Q: The target is a class I SAM-dependent methyltransferase from Enterobacterales.

Target sequence: MDNYEDYYTQSAEMYDILSEPHWETRKDTFIKSLKFMGVKTGNWLNIGSGTGQELSIIAQMFPDIHIFAIEPSASMRIGLMTRIMMLPEIQHQVTVIADTFQNTILPKSFSAAIICGCIGYFNQNDRKILWNKLANGLEKKKVLFW

Starting binder sequence: MVEFDDGVVIITINLPANSKISDELLKRLFKKVKELDDVKAVVFNFSSSSSSSSSDDSVEEAIAELDEIAKR

Backbone model:
Amino acid sequence: MDNYEDYYTQSAEMYDILSEPHWETRKDTFIKSLKFMGVKTGNWLNIGSGTGQELSIIAQMFPDIHIFAIEPSASMRIGLMTRIMMLPEIQHQVTVIADTFQNTILPKSFSAAIICGCIGYFNQNDRKILWNKLANGLEKKKVLFW
Amino acid sequence: MVEFDDGVVIITINLPANSKISDELLKRLFKKVKELDDVKAVVFNFSSSSSSSSSDDSVEEAIAELDEIAKR
Repeated sequence: MDNYEDYYTQSAEMYDILSEPHWETRKDTFIKSLKFMGVKTGNWLNIGSGTGQELSIIAQMFPDIHIFAIEPSASMRIGLMTRIMMLPEIQHQVTVIADTFQNTILPKSFSAAIICGCIGYFNQNDRKILWNKLANGLEKKKVLFW
Repeated sequence: MVEFDDGVVIITINLPANSKISDELLKRLFKKVKELDDVKAVVFNFSSSSSSSSSDDSVEEAIAELDEIAKR
């Protein structure tokens, strides 16, 4: 069993509970950063979507974008799909990809990438590969990590 | 902290639990980023690691580093 998968299988339900106080504090900065980034259309990547806390905010803020939510954890995707199902207004904006970012074939171009809670799984060389893969596909040269 | 790697600018901002960044500073940061020339991408890394430095101080340091780059 994959150690990444095992870790998130047990903690998926607890992730929302344990992160809730931190999320409320950080949410204001997240929303303002998205606003100041100035991108409102196009294909967006959400790398490490987890249970979709950030995804739901992004999709509701920007009704004209399409989001490719990249989440390899089956247990996280259960929460993610549940959240999407409970928000019918965003369902048509979201494509869920059950793979790692490293293995995913990206859309030919995208306007933004939002990386949520998984940057610690990349060593410095993996981060350089990540930046370069993102830079090659970005139309407006913006990335927001979270 | 501002780092450069092959045309990618990485901006790391300290945002520990229960901290906020003033609206003015955050807006200034994104304005400075939009003024950068000859970059492939800009990465914003909002660190959740514990630190004694304030989030506003971290943003002010990043703005100052970006200002020095813009003068070159």

A: All structures and binding effects here are computed from modelled interfaces, not measured.

Q: In the binder, Val8 rests on target Trp131, Asp23 forms a salt bridge with target Lys32, and Leu26 lies against target Lys32 and Phe36. True or false: Val8→Thr/Asp23→Tyr/Leu26→Tyr strengthens binding.

A: False; predicted binding gets far weaker. No reliable pose emerges, so the cause is uncertain, though losing a charge pair while crowding the helix face could contribute.

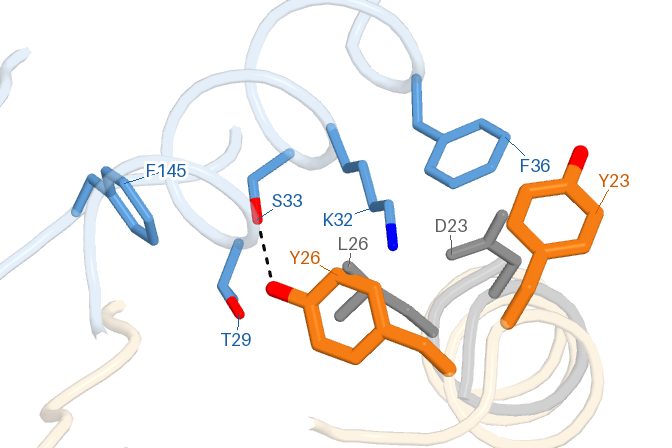
Leu26→Tyr and Asp23→Tyr near target Lys32 and Phe36, with old side chains gray, new ones orange and target residues blue. The close-ups each come from a single predicted structure, whose polar contacts are dashed; the text goes by what most predictions agree on, which may be fewer bonds.

Q: Is Asp5→Trp/Leu26→Tyr/Phe44→Ser worth pursuing? Asp5 grazes target Lys128 and Trp131, while Phe44 contacts target Leu144 and pairs backbones with Phe145.

A: No, it is predicted to bind far worse, again without a dependable pose. Tyr26 is common to both candidates, but stripping a large hydrophobic group from the pairing strand could matter as much.

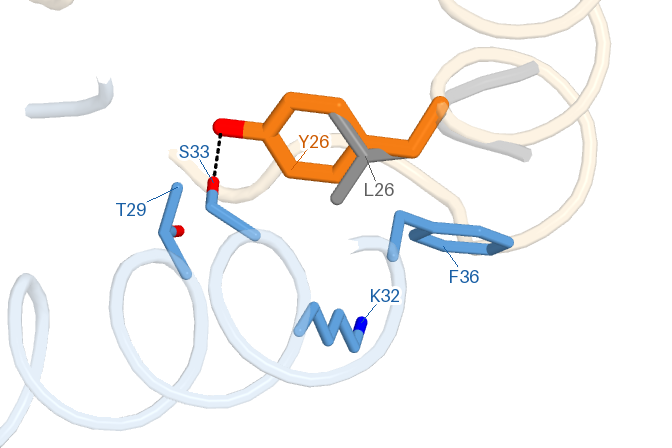
Leu26→Tyr beside target Thr29, Lys32, Ser33 and Phe36.

Q: Does Asp6→Pro/Leu15→Ile/Asp23→Lys reduce binding? Asp6 brushes target Asn132, Leu15 sits against target Arg26, Thr29 and Trp146, and Asp23 has its salt bridge.

A: Yes, sharply, in the prediction. The binder finds no convincing placement. Lys23 would face target Lys32, plausibly turning attraction into repulsion.

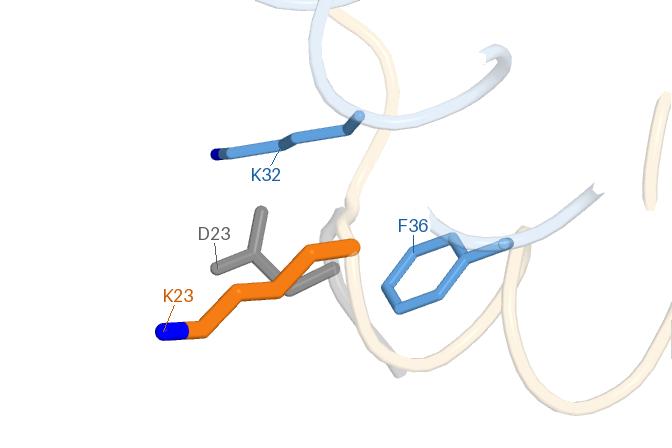
Asp23→Lys, overlaid on the earlier pose, near target Lys32 and Phe36.

Q: Does Asp6→Phe/Lys40→Met/Phe46→His loosen the binder's hold? Asp6 is peripheral, Lys40 touches target Ala135, and Phe46 nestles against target Thr29, Leu144 and Trp146.

A: Yes, the modelled hold is greatly reduced. Phe6 and Met40 both reach target Trp131, but the pose shifts and His46 keeps only Trp146. Binder Leu15 also leaves target Arg26 and Thr29, so the gains apparently cannot repay the lost packing.

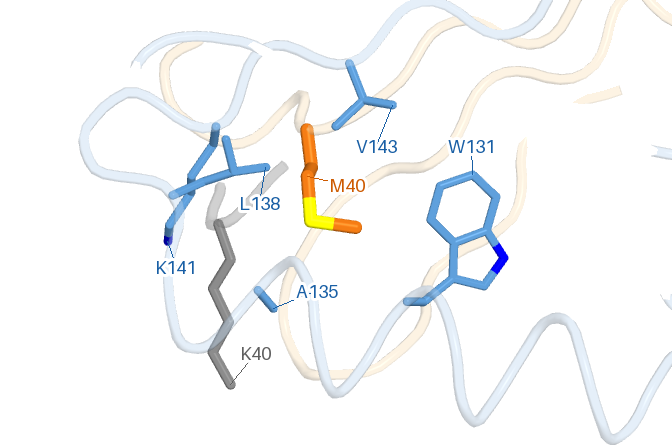
Lys40→Met near target Trp131, Ala135 and Lys141, with the old binder overlaid on the new pose.

Q: Binder Ser19, Ile21 and Val39 only skim target Thr25, Thr29 and Lys141, respectively. True or false: Ser19→Leu/Ile21→Met/Val39→Ser improves binding.

A: False; computed binding is much weaker. Leu19 settles against target Thr25 and Arg26, while Met21 and Ser39 remain marginal. These contacts do not explain the drop.

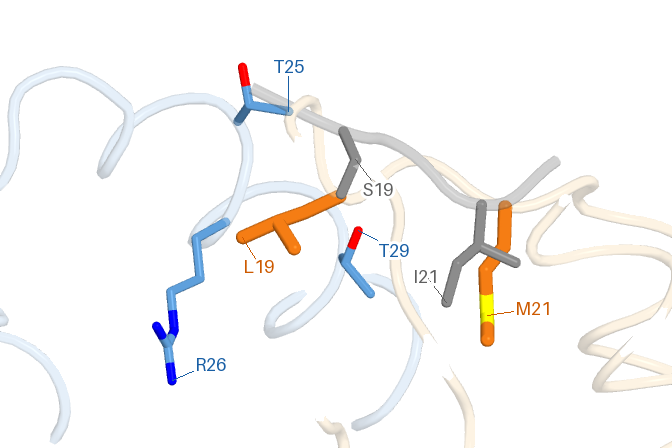
Ser19→Leu and Ile21→Met near target Thr25, Arg26 and Thr29.

Q: Is Ser19→Glu/Ile21→Ala/Leu26→Ile worth pursuing, changing two of those light contacts and the leucine on target Lys32 and Phe36?

A: No, it is expected to bind worse. Ile26 keeps both partners, Glu19 still skims target Thr25, and the Ala21 backbone hydrogen-bonds to target Lys32. Isoleucine's lower preference for helices is one possible cost.

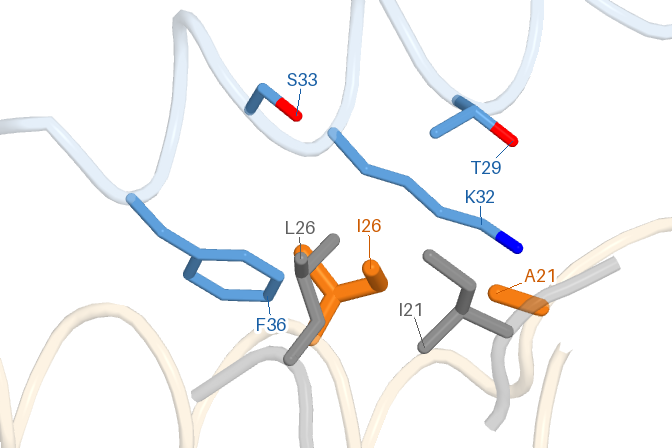
Leu26→Ile and Ile21→Ala near target Thr29, Lys32 and Phe36.

Q: Does Val8→Ala/Lys34→Ala/Phe46→Tyr reduce binding? Val8 contacts target Trp131, Lys34 hydrogen-bonds to the backbone of target Phe36, and Phe46 meets target Thr29, Leu144 and Trp146.

A: Yes, predicted binding falls. Neither alanine keeps a steady contact, and in a shifted pose Tyr46 trades target Thr29 and Leu144 for Arg26. As with histidine, a more polar ring may suit this site poorly.

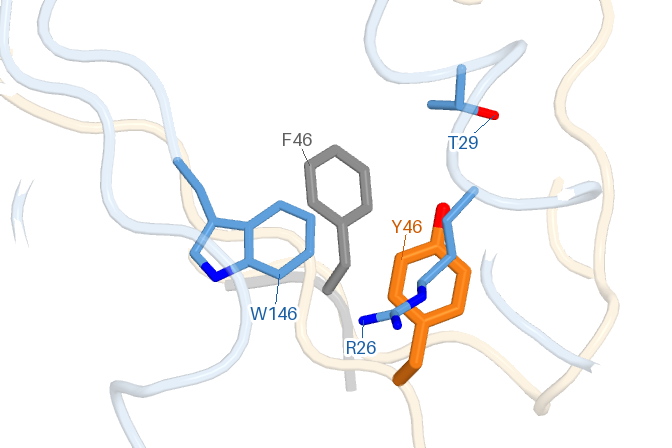
Phe46→Tyr near target Arg26, Thr29 and Trp146, with the old binder overlaid on the new pose.

Q: Does Val9→Ala/Ile10→Thr/Lys31→Glu weaken the hold? Of these, only Ile10 steadily touches the target, at Trp131.

A: No, the predicted hold is about the same, and the incumbent stays. None of the new residues makes a lasting contact, suggesting that the one from Ile10 is dispensable.

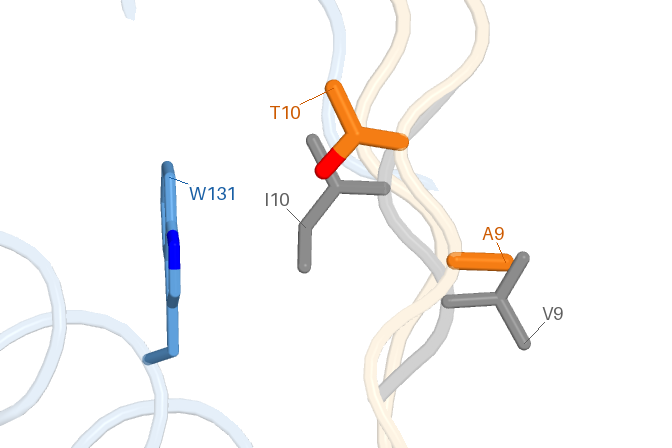
Ile10→Thr and Val9→Ala with target Trp131.

Q: True or false: Leu26→Ile/Val42→Ile/Ser47→Asp strengthens binding. Leu26 lies on target Lys32 and Phe36, Val42 pairs backbones with target Val143, and Ser47 grazes target Arg26.

A: False; modelled binding gets weaker. Ile26 retains its partners, but Ile42 loses the backbone bond and Asp47 makes no steady contact. Looser strand pairing may contribute, as may the recurring Ile26.

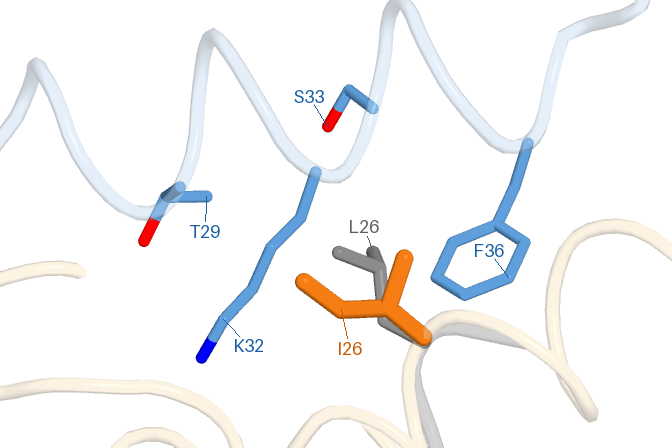
Leu26→Ile beside target Lys32, Ser33 and Phe36.

Q: Is Leu15→Phe/Phe46→Ile/Ser47→Asn worth pursuing? Leu15 and Phe46 share target Thr29 and Trp146, and Ser47 lies near target Arg26.

A: No, it binds worse in the prediction. Phe15 keeps the leucine's partners and adds a backbone hydrogen bond to target Arg26, but Asn47 loses contact and Ile46 holds only target Trp146. Every replacement for Phe46 so far gives up target Thr29 and Leu144, suggesting its shape matters.

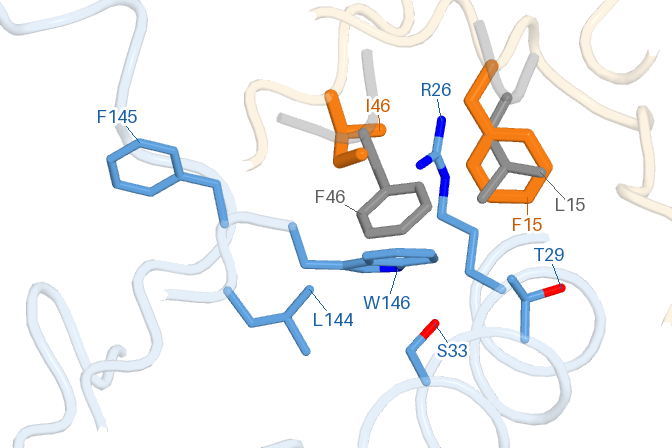
Leu15→Phe and Phe46→Ile around target Thr29, Leu144 and Trp146.

Q: Does Ser19→Gln/Ala41→Leu/Glu61→Lys reduce binding? Ser19 skims target Thr25, Ala41 just reaches target Leu138 and Lys141, and Glu61 has no steady partner.

A: No, it increases predicted binding, and this candidate becomes the incumbent. Leu41 packs against target Trp131, Leu134 and Ala135, while Gln19 stays marginal and Lys61 unengaged. Filling that hydrophobic patch probably outweighs the loss of binder Leu15's packing on target Arg26 and binder Lys34's hydrogen bond, although the leucine is not tested alone.

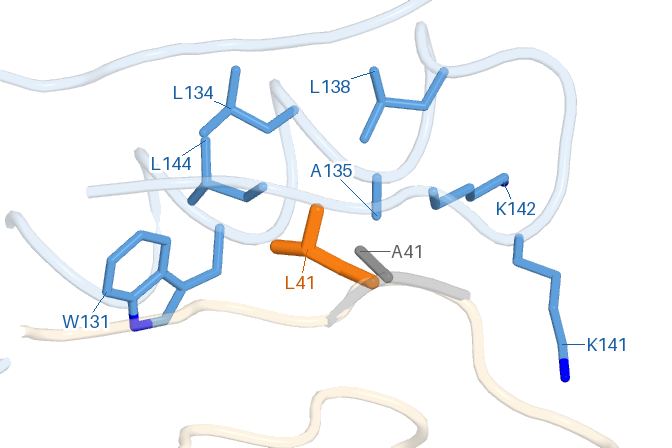
Ala41→Leu among target Trp131, Leu134, Ala135 and Leu138.

Q: In this incumbent, Lys34 lightly touches target Phe36 through Gly38, and Lys40 and Val42 brush target Lys141 and nearby residues. Does Lys34→Phe/Lys40→Pro/Val42→Ile loosen the hold?

A: Yes, the computed hold is reduced. Yet Phe34 packs against target Phe36, Met37 and Lys142, and Ile42 pairs backbones with target Lys141 and Val143. Pro40, barely in contact, might strain its loop, but the contacts leave the loss unexplained.

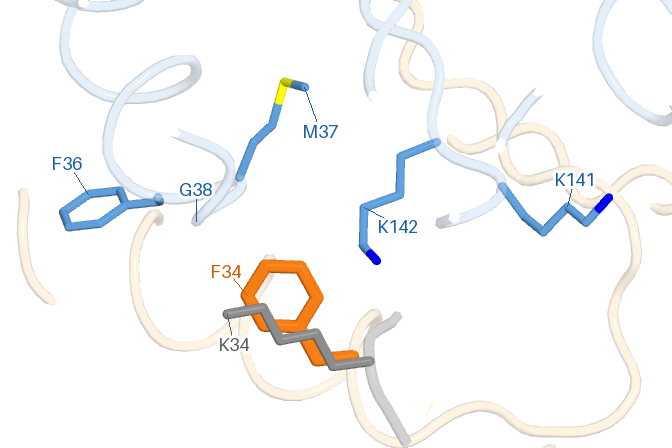
Lys34→Phe near target Phe36, Met37 and Lys142.

Q: True or false: Val8→Ile/Val33→Ala/Ser53→Glu strengthens binding. Val8 rests on target Trp131; the other two lack steady contacts.

A: True, predicted binding improves, giving a new incumbent that also retains Gln19, Leu41 and Lys61. Ile8 stays on target Trp131, and its extra carbon may cover the ring better. Ala33 and Glu53 make no steady contact, but could help indirectly.

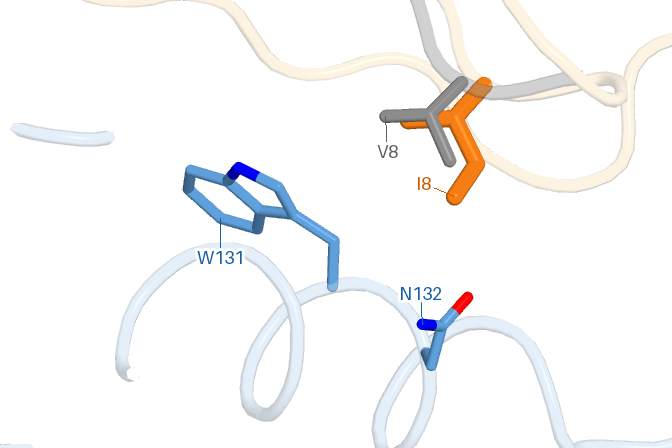
Val8→Ile beside target Trp131 and Asn132.

Q: Is Lys20→Arg/Leu36→Ala/Leu41→Arg worth pursuing? Lys20 lies on target Thr25 and Asp28, the Leu36 backbone bonds to target Lys140, and Leu41 now meets target Trp131, Leu134, Ala135, Lys141 and Val143.

A: No, it is predicted to bind far worse. Arg41 abandons that patch for target Leu138 and Lys140, Arg20 keeps only Thr25, and Ala36 disengages. Strand pairing rearranges too, with binder Val42 losing its backbone bonds. A charged group probably cannot settle where the leucine sits.

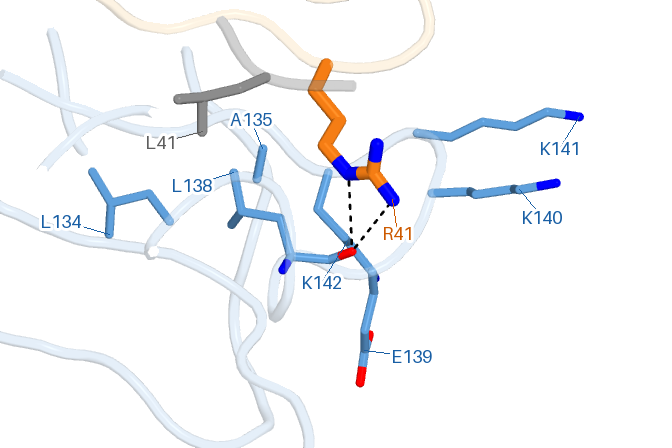
Leu41→Arg near target Leu134, Ala135, Leu138 and Lys140.

Q: Does Gln19→Ser/Ala33→Val/Lys34→Glu reduce binding? Gln19 skims target Thr25, Ala33 has no steady partner, and Lys34 now bonds to the target Phe36 backbone and leans on Lys142.

A: Yes, modelled binding drops. Glu34 gains a salt bridge with target Lys142 but loses the hydrogen bond, while Ser19 and Val33 make only glancing contacts. An exposed charge pair may be a poor exchange, or the two reversions may be responsible.

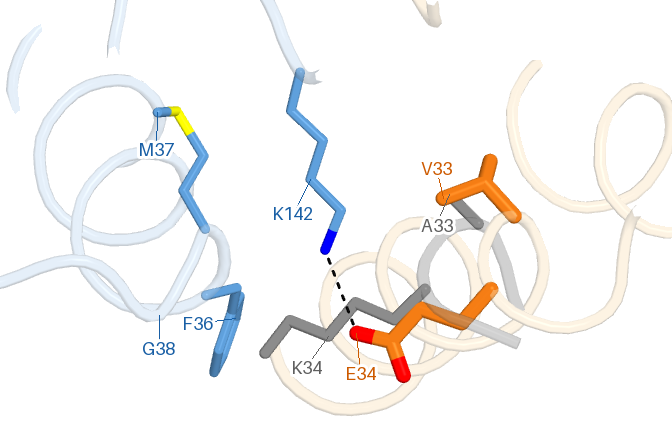
Lys34→Glu and Ala33→Val near target Phe36 and Lys142.

Q: Does Phe30→Tyr/Lys31→Glu/Leu41→Gln weaken the hold? Phe30 sits against target Ser33, Phe36 and Met37, Lys31 is free, and Leu41 occupies the patch by target Trp131.

A: Yes, the predicted hold is much reduced, with no trustworthy pose. Glu31 appears in an earlier neutral candidate, so the likelier cause is adding polar groups at two hydrophobic contacts.

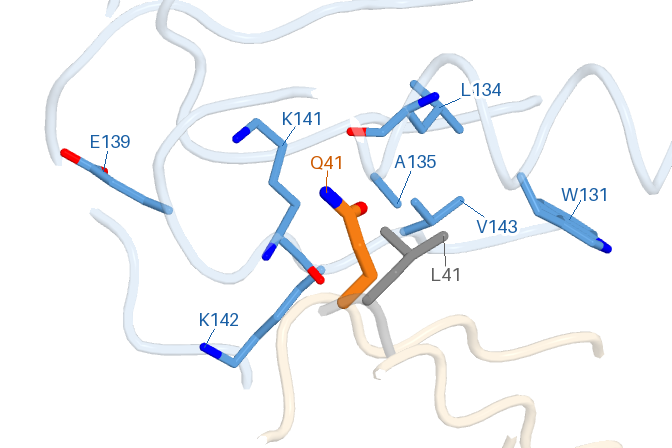
Leu41→Gln, overlaid on the earlier pose, near target Trp131, Leu134 and Val143.

Q: True or false: Leu15→Glu/Lys27→Gly/Asn45→Ala strengthens binding. Leu15 packs against target Thr29 and Trp146 with a backbone bond to Arg26, Lys27 lies on target Phe36, and Asn45 on target Phe145.

A: False; computed binding gets weaker. Glu15 hydrogen-bonds to target Thr29 but loses Trp146 and Arg26, Gly27 hardly reaches target Phe36, and Ala45 keeps its partner. Binder Lys20 and Leu41 also shed contacts. Lost nonpolar packing and a helix loosened by glycine are plausible causes.

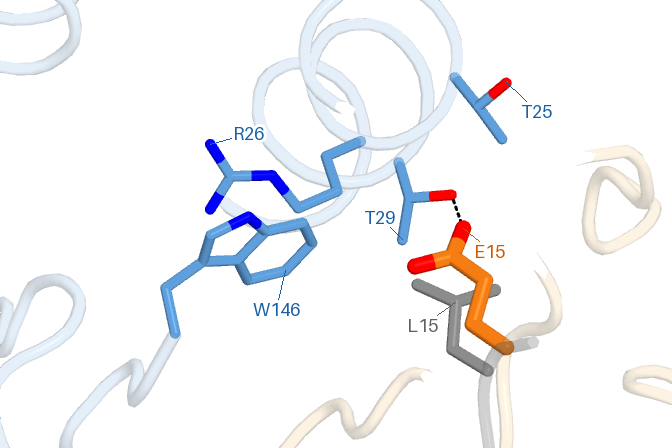
Leu15→Glu near target Arg26, Thr29 and Trp146.

Q: Which design comes out best?

A: The incumbent carrying Val8→Ile/Ser19→Gln/Val33→Ala/Ala41→Leu/Ser53→Glu/Glu61→Lys. It is predicted to bind far better than the start, with a confidently modelled interface.

Final sequence: MVEFDDGIVIITINLPANQKISDELLKRLFKKAKELDDVKLVVFNFSSSSSSESSDDSVEKAIAELDEIAKR

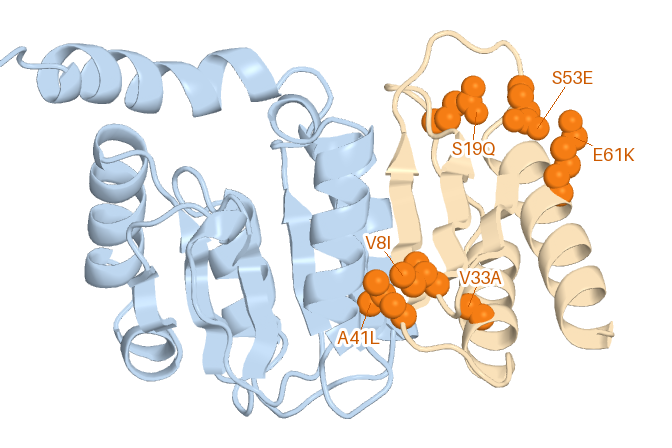
The final complex, with the target pale blue, the binder pale orange and side chains that differ from the start as orange spheres.

Q: What does this target want from a binder?

A: The predictions favor a binder strand whose Val42, Phe44 and Phe46 pair backbones with target Lys141, Val143 and Phe145, flanked by hydrophobic packing. On one side, binder Leu41 and Ile8 cover target Trp131, with the leucine also reaching Leu134 and Ala135. On the other, binder Phe46 and Leu15 meet target Trp146, and Leu26 and Phe30 rest on target Phe36. Binder Asp23 supplies a negative charge for target Lys32, and Lys34 a hydrogen bond to the target Phe36 backbone.

They disfavor polar or charged side chains at binder positions 15, 30 and 41, smaller or polar ones at 8, and the replacements tried for Asp23, Leu26, Lys34 and Phe46. Since mutations always come in groups, these preferences are inferences, and an added contact alone does not ensure better predicted binding.